# Fitting a minibinder to a choloylglycine hydrolase domain

A tyrosine stands out on one strand of the target, touched by both the binder's helix and its first strand. The target is a choloylglycine hydrolase/NAAA C-terminal domain-containing protein from Lactobacillales, and its partner is a 64-residue minibinder. All structures and binding effects here are computed predictions, not measurements.

Target sequence: MCTSIVYSSNNHHYFGRNLDLEISFGEHPVITPRNYEFQYRKLPSKKAKYAMVGMAIVENNYPLYFDAANEEGLGIAGLNFAGPCHYFPKNAEKNNVTPFELISYLLSQYTTVAEVKEALKDVSLVNINFSEKLPLSPLHWLMADKSGESIVVESTLSGLHVYDNPVHVLTNNPEFPGQLRNLANYSNIAPA

Starting binder: MSDEEKLLKILEEILEENKKKFGEKSSSSIQLVKLSPKPTIIFKTKNGETFKYDKEKGLTKYKE

In silico complex, binder last:
Amino acid sequence: MCTSIVYSSNNHHYFGRNLDLEISFGEHPVITPRNYEFQYRKLPSKKAKYAMVGMAIVENNYPLYFDAANEEGLGIAGLNFAGPCHYFPKNAEKNNVTPFELISYLLSQYTTVAEVKEALKDVSLVNINFSEKLPLSPLHWLMADKSGESIVVESTLSGLHVYDNPVHVLTNNPEFPGQLRNLANYSNIAPA
Amino acid sequence: MSDEEKLLKILEEILEENKKKFGEKSSSSIQLVKLSPKPTIIFKTKNGETFKYDKEKGLTKYKE
Repeated sequence: MCTSIVYSSNNHHYFGRNLDLEISFGEHPVITPRNYEFQYRKLPSKKAKYAMVGMAIVENNYPLYFDAANEEGLGIAGLNFAGPCHYFPKNAEKNNVTPFELISYLLSQYTTVAEVKEALKDVSLVNINFSEKLPLSPLHWLMADKSGESIVVESTLSGLHVYDNPVHVLTNNPEFPGQLRNLANYSNIAPA
Repeated sequence: MSDEEKLLKILEEILEENKKKFGEKSSSSIQLVKLSPKPTIIFKTKNGETFKYDKEKGLTKYKE
């Protein structure tokens, strides 16, 4: 299905993903320039501090990124997460960001995983479809910065979870703690 | 082989394994981002074309 990886060699840090879609949406590389004013469903609009580029579709002049990176080396990919994923109704005590805004919301304002982790403490992913024809996709995200640090972000029935990613890989399912357990089981079985 | 070339090959092999296991999909693409020291983004689109983006040159065909 989809896989995302983070790789480091000789002080070079990389973020990669394959995007494998049953139905093409007409997705293509999209550049969003600095000072682009992002409109948000439940937050005031805000101008991008950083340019970004990624695979997206553009609907109603809005870039719907599947993955992107900004000019300061923060990268984010959304991967399908059908079973465990849960989005919430509006929470008056949080910054309510839709799942289709999350990549733009973060890449427009931040440059490091550390900044993103801090920002996510105040975020709730709200269950608002982009449109009738473009309903929410169940997603989780791998995020990485130029230090080589990476995290996994998951919204489930128990809330928004932010995990450090010591294995530098994310696939579709299960929840990230389950993926870590699966990798540990293979390590214990591997011939040696 | 450069790190970029190795990583692109790994991502392509994953797509080929998925194609063998689950059948061909309508759209498959690869994105590779060099995060440091200077951010550079490489795309391999569904049509097999490879593009490179960096701040100085913008979007260009990937040859170097």

Each mutant is built from the running best and compared with it, and its changes carry forward only if it fares better.

## The helix and the loop after the first strand

The binder's Glu4, early in the helix, rests against target Tyr14. Its loop residue Leu35 pairs backbones with target His13 and nestles among Tyr14, Phe15, Gly73 and Ala144 through Lys146. Does binding survive Glu4→Pro/Leu35→Gly intact?

No, predicted binding weakens, and no reliable pose emerges. Proline may disturb the helix and glycine may leave a cavity, but their effects cannot be separated.

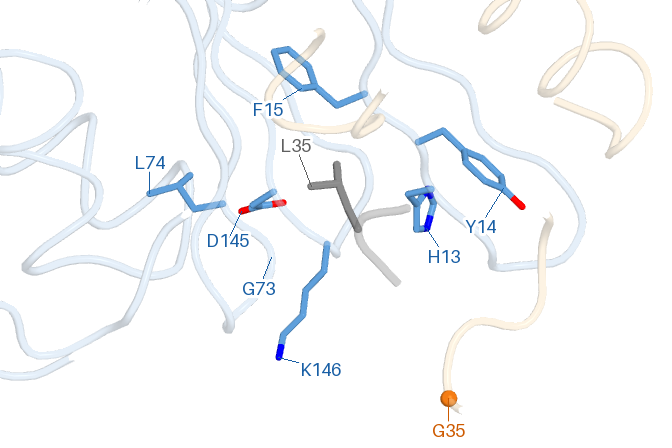
Leu35→Gly is overlaid on the earlier pose, with the old residue gray, the new one orange, and target residues including His13, Phe15 and Gly73 blue. The close-ups each come from a single predicted structure, whose polar contacts are dashed; some don't hold up in repeat predictions, and the text doesn't count them.

Farther along the binder's helix, Phe22 just grazes target Met1. Does Phe22→Ser improve binding?

No, it is predicted to be roughly neutral. Serine finds no lasting contact, and the ring probably contributes little to begin with.

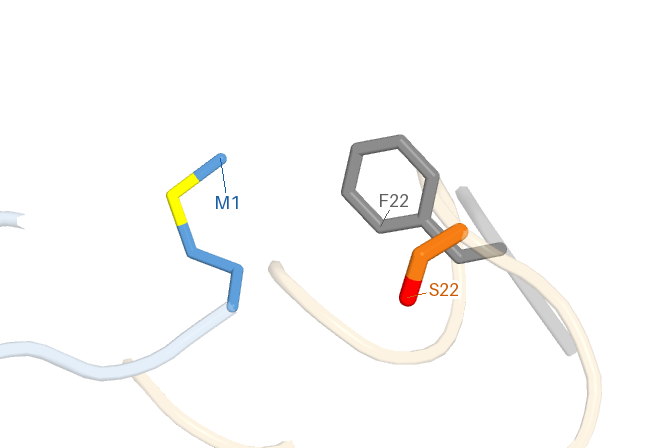
Phe22→Ser is shown beside target Met1.

Binder Asn18, also in the helix, hydrogen-bonds to the backbone of target Met1. After Asn18→Val, does the binder hold the target more or less avidly?

Less avidly, the prediction suggests, and its placement becomes uncertain. Valine has no polar side-chain group and branches at the beta carbon, which helices tend to dislike. Either feature could matter.

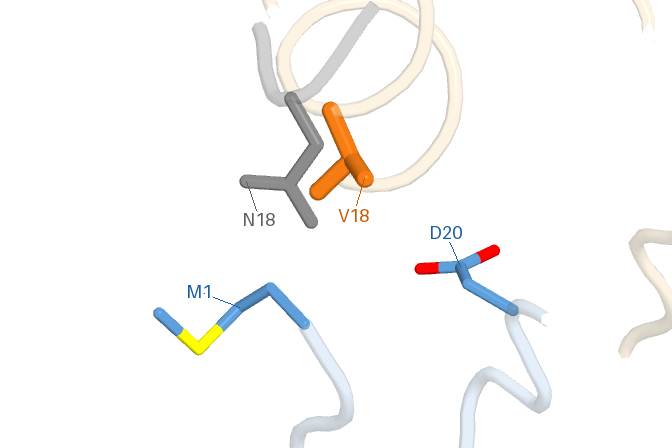
Asn18→Val appears with target Met1 and Asp20.

## The paired strand and the helix alongside

Binder Ser26 begins the first strand, touching target Ile23 and hydrogen-bonding to the backbones of Leu21 and Ser24, while binder Asn18 still bonds to Met1. How is binding affected by Asn18→Asp/Ser26→Ala?

It isn't, really, as modelled. Asp18 lies against the like-charged target Asp20, and Ala26 touches target Glu22. The bond to Met1 seems dispensable in this combination, so valine's problem may be its shape or greasiness.

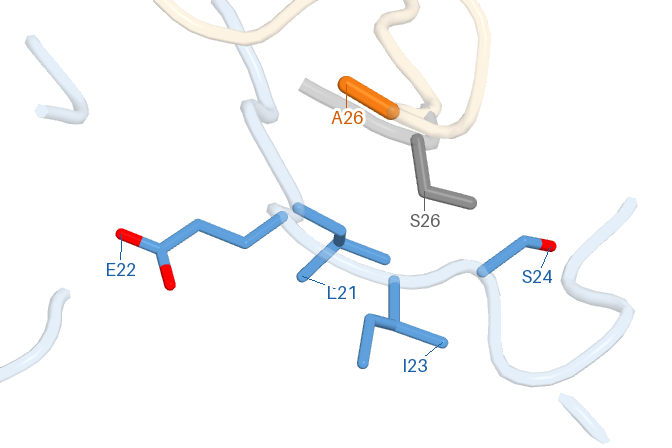
Ser26→Ala is shown along target Leu21 through Ser24.

On the same strand, binder Val33 pairs backbones with target Phe15 and leans on Phe15 and Ala69. Does binding survive Val33→Ile intact?

Yes, it is predicted to stay intact. Isoleucine keeps the same partners, suggesting room for an extra carbon but no reward for it.

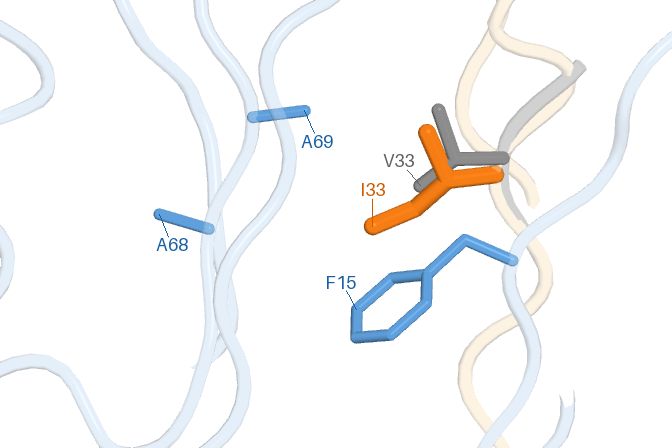
Val33→Ile appears with target Phe15, Ala68 and Ala69.

In the helix, binder Leu15 lies against the target's Asn18 and Asp20. Does Leu15→Glu improve binding?

Yes, predicted binding improves, and this mutant becomes the running best. Glu15 only brushes target Asn18, but binder Ile14 now reaches that residue, and binder Asn18 hydrogen-bonds to target Asp20. Binder Leu11 loses contacts. A polar residue may suit this polar patch, though an acid near Asp20 is surprising and the contacts offer no clear explanation.

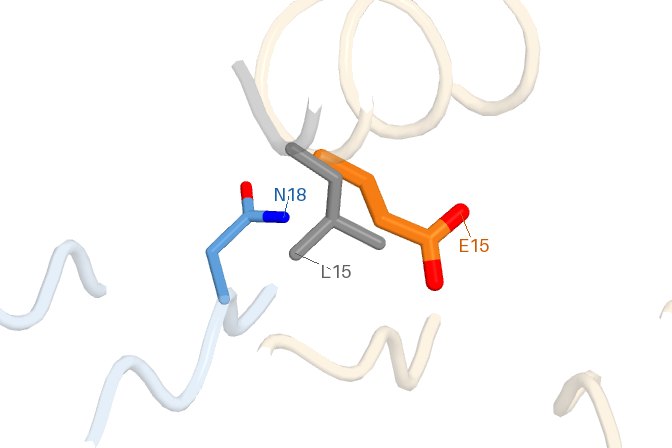
Leu15→Glu is shown near target Asn18, with the old binder overlaid on the new pose.

At the helix's start, binder Asp3 touches target Tyr7 and hydrogen-bonds to Ser9, while binder Leu35 occupies its pocket by target Phe15. After Asp3→Val/Leu35→Arg, does the binder bind more or less avidly?

Far less avidly, by prediction, with no dependable pose. Valine cannot make aspartate's hydrogen bond, and arginine would bring charge into a partly nonpolar pocket. Either could be responsible.

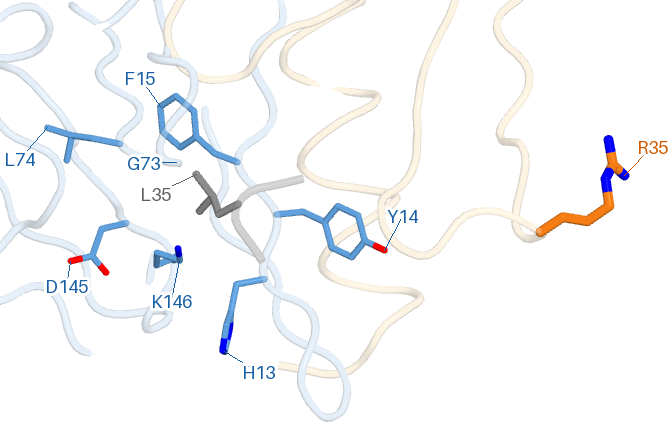
Leu35→Arg is overlaid on the earlier pose near target Phe15, Gly73 and Lys146.

The binder's helix presses Leu7 against target Tyr7 and Tyr14. How is binding affected by Leu7→Phe?

Negatively, in the prediction. The ring keeps both tyrosines and adds target Ile5, Phe15 and Gly16, yet distant binder Lys25 loses a backbone bond to target Ser24. The bulk may shift the whole binder, so touching more residues need not mean fitting better.

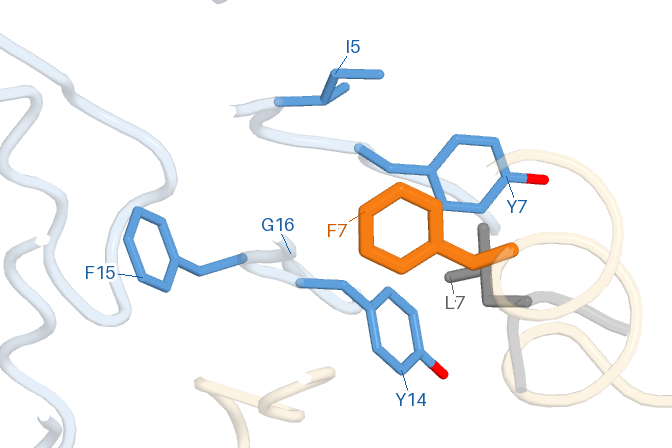
Leu7→Phe appears among target Ile5, Tyr7, Tyr14, Phe15 and Gly16.

Binder Leu32, on the first strand, contacts target Tyr14, and Pro37 in the following loop contacts target His12. Does binding survive Leu32→Arg/Pro37→Asn intact?

Yes, and it is predicted to improve greatly, so both changes join Glu15 in the running best. Arg32 only skims target Phe15 and Gly16, and Asn37 stays against His12. In the helix, Asp3 gains a hydrogen bond to target Tyr14, Leu7 trades Tyr14 for target Ile5, and Ile10 meets target Tyr7, while the bond from binder Asn18 to target Asp20 disappears. A reseated helix or a more pliable loop might explain the gain, but neither change can claim it alone.

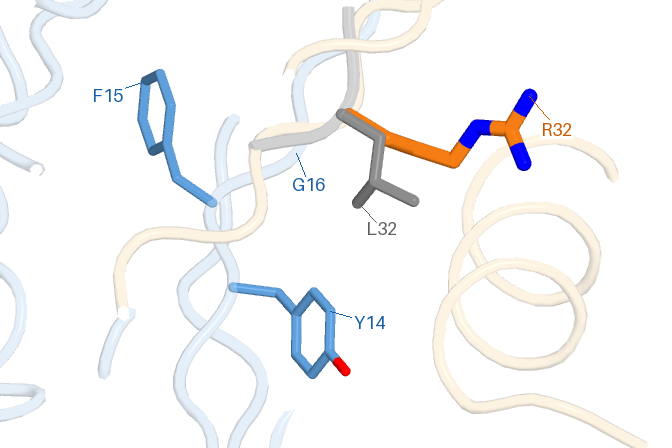
Leu32→Arg is shown with target Tyr14, Phe15 and Gly16.

## The loops at either end of the paired strand

Binder Ile14, in the helix, touches target Thr3. Binder Lys25, in the loop before the strand, lies across target Asp20 and Glu22 and forms a salt bridge with the latter. Does Ile14→Phe/Lys25→Phe improve binding?

No, it makes predicted binding much worse and leaves the pose unresolved. One or both rings may be too bulky for their surroundings.

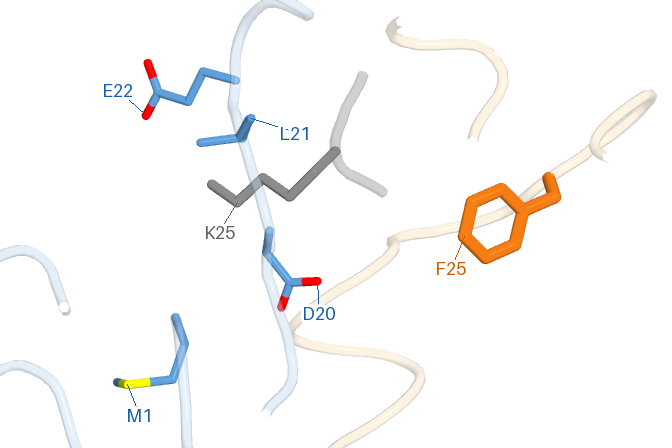
Lys25→Phe is overlaid on the earlier pose beside target Asp20, Leu21 and Glu22.

The binder's helical Lys6 makes only glancing contact with target Tyr7, whereas its Leu35 sits among target Phe15, Gly73 and Ala144. After Lys6→Trp/Leu35→Thr, is binding more or less avid?

Much less avid, the prediction indicates, and the binder cannot be placed with confidence. Short, polar threonine plausibly fills the pocket poorly, although the large tryptophan could also interfere.

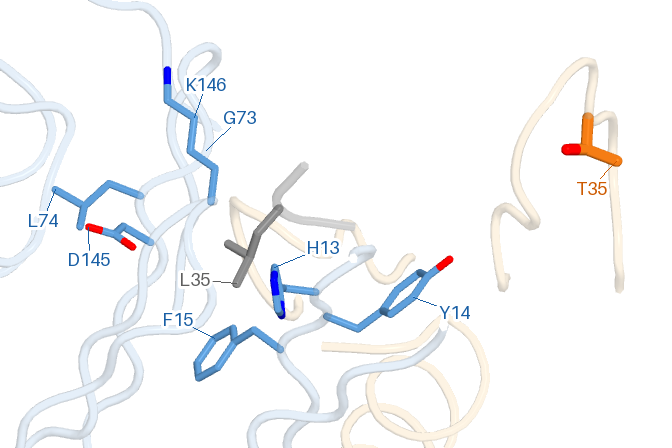
Leu35→Thr is overlaid on the earlier pose near target His13, Phe15 and Gly73.

Binder Lys25 still offers its positive charge to target Glu22. How is binding affected by Lys25→Leu alone?

Hardly at all, as computed. Leucine gives up the salt bridge but lies against target Asp20, Leu21 and Glu22. Packing can apparently stand in for charge here. The running best keeps lysine.

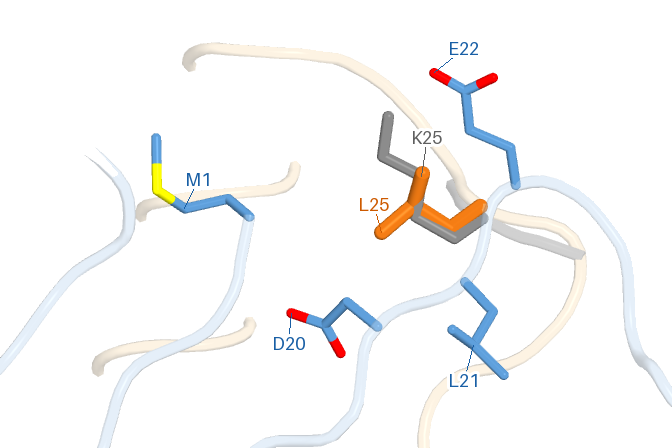
Lys25→Leu appears with target Met1, Asp20, Leu21 and Glu22.

Now take both binder loops together, with Lys25 on the target's acidic pair and Leu35 in the pocket by target Phe15. Does binding survive Lys25→Asp/Leu35→Phe intact?

No, predicted binding weakens sharply. Asp25 makes a backbone bond to target Ser24 but leaves Asp20 and Glu22, while Phe35 keeps leucine's partners and adds target Lys146. Repulsion between acids is a plausible cause, though the ring may also strain the pocket.

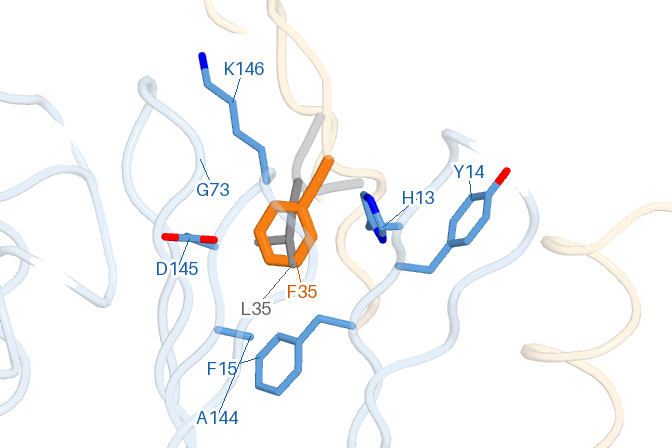
Leu35→Phe is shown among target Phe15, Gly73, Ala144 and Lys146.

Consider again binder Lys25, resting on target Asp20 and Glu22. Does Lys25→Ile improve binding?

No, modelled binding is far worse, and no trustworthy pose results. Lost charge cannot be the whole reason, since leucine is tolerated. Isoleucine branches next to the backbone, which may prevent the loop from taking the shape it needs.

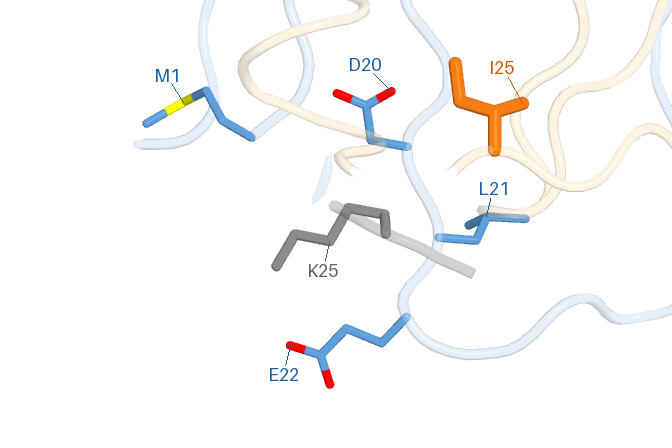
Lys25→Ile is overlaid on the earlier pose near target Asp20, Leu21 and Glu22.

In the other loop, binder Leu35 bonds to the backbone of target His13 and fits between Phe15, Gly73 and Ala144. After Leu35→Ile, does the binder bind more or less avidly?

Far less avidly, it seems from the prediction, which yields no settled arrangement. The two side chains match in size and are similarly greasy, so the position of the branch probably matters to the pocket or the loop.

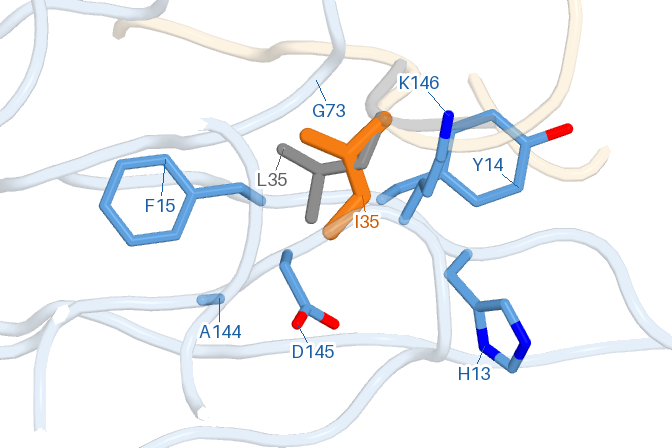
Leu35→Ile appears with target His13, Phe15, Gly73 and Ala144.

## The middle of the interface

The binder's helical Leu11 covers target Ile5, Gly16, Arg17 and Asn18. Its strand residue Gln31 pairs backbones with target Arg17, touches Met55 and hydrogen-bonds to Asp67. How is binding affected by Leu11→Met/Gln31→Val?

Predicted binding barely moves. Met11 covers the same residues, and Val31 keeps the backbone pairing while giving up glutamine's other contacts. Those may be dispensable, unless methionine is compensating.

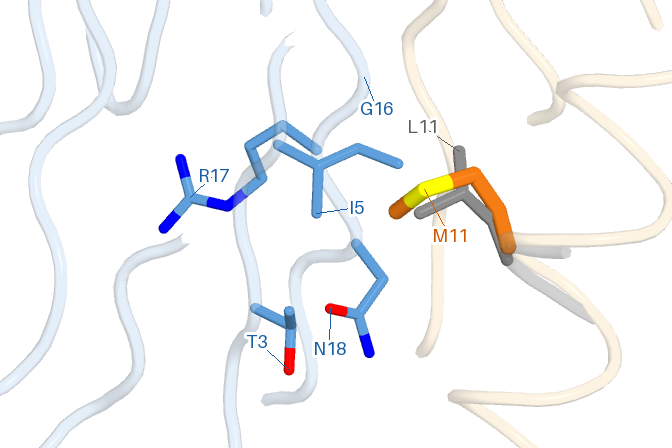
Leu11→Met is shown with target Ile5, Gly16, Arg17 and Asn18.

A helical turn away, binder Ile14 rests on target Thr3. Does binding survive Ile14→Met intact?

Yes, it is expected to stay about the same. Flexible methionine keeps Thr3 and also reaches target Ile5, apparently without benefit, so isoleucine stays.

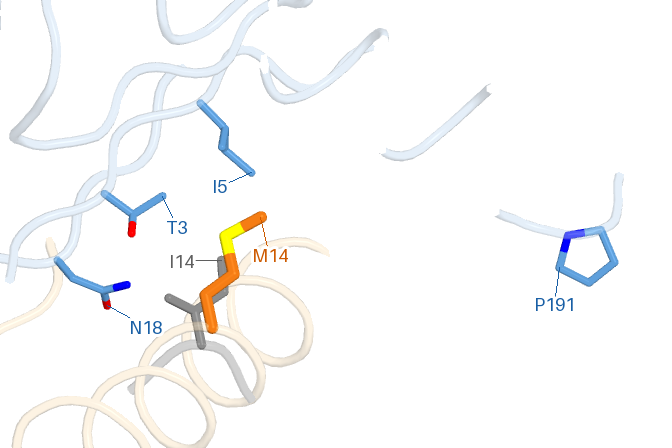
Ile14→Met appears with target Thr3, Ile5 and Asn18.

## The interface as a whole

The best design overall carries Leu15→Glu/Leu32→Arg/Pro37→Asn. It is predicted to bind far better than the starting binder, with a confidently modelled interface.

Final binder: MSDEEKLLKILEEIEEENKKKFGEKSSSSIQRVKLSNKPTIIFKTKNGETFKYDKEKGLTKYKE

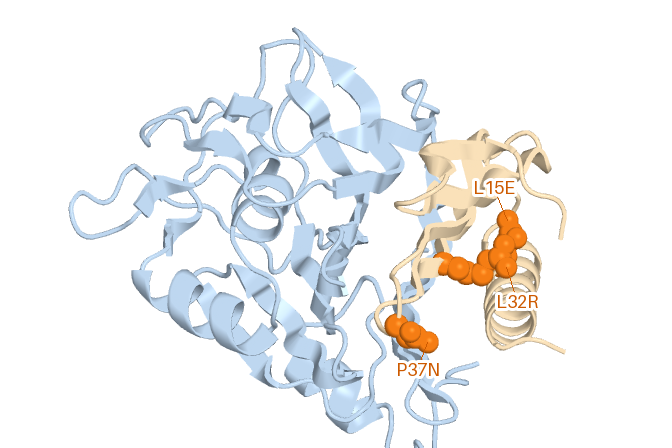
The final complex shows the target in pale blue and the binder in pale orange, with the side chains of Glu15, Arg32 and Asn37 as orange spheres.

The predictions favor a binder that pairs its backbone with the target strand from His13 to Leu21, using Ser26, Ser27, Ser29, Gln31, Val33 and Leu35. Nonpolar side chains flank this pairing. Binder Leu7, Ile10, Leu11 and Ile14 cover target Thr3, Ile5 and Tyr7, while binder Ile41, Phe43 and Tyr53, all untested, gather around target Val53.

At binder position 35, the predictions favor leucine: even isoleucine is very costly, and every paired change involving it also fares worse. Position 25 accepts lysine or leucine but not isoleucine, and aspartate and phenylalanine are suspect there. Position 7 prefers leucine to phenylalanine, and position 18 prefers a small polar residue to valine. There is more latitude for methionine at 14, serine at 22 and isoleucine at 33.

The predicted gains come from polar side chains that touch the target only lightly: glutamate at 15, and arginine at 32 together with asparagine at 37. The favored design keeps these, preserves the backbone pairing, and avoids beta-branched side chains at binder positions 18, 25 and 35.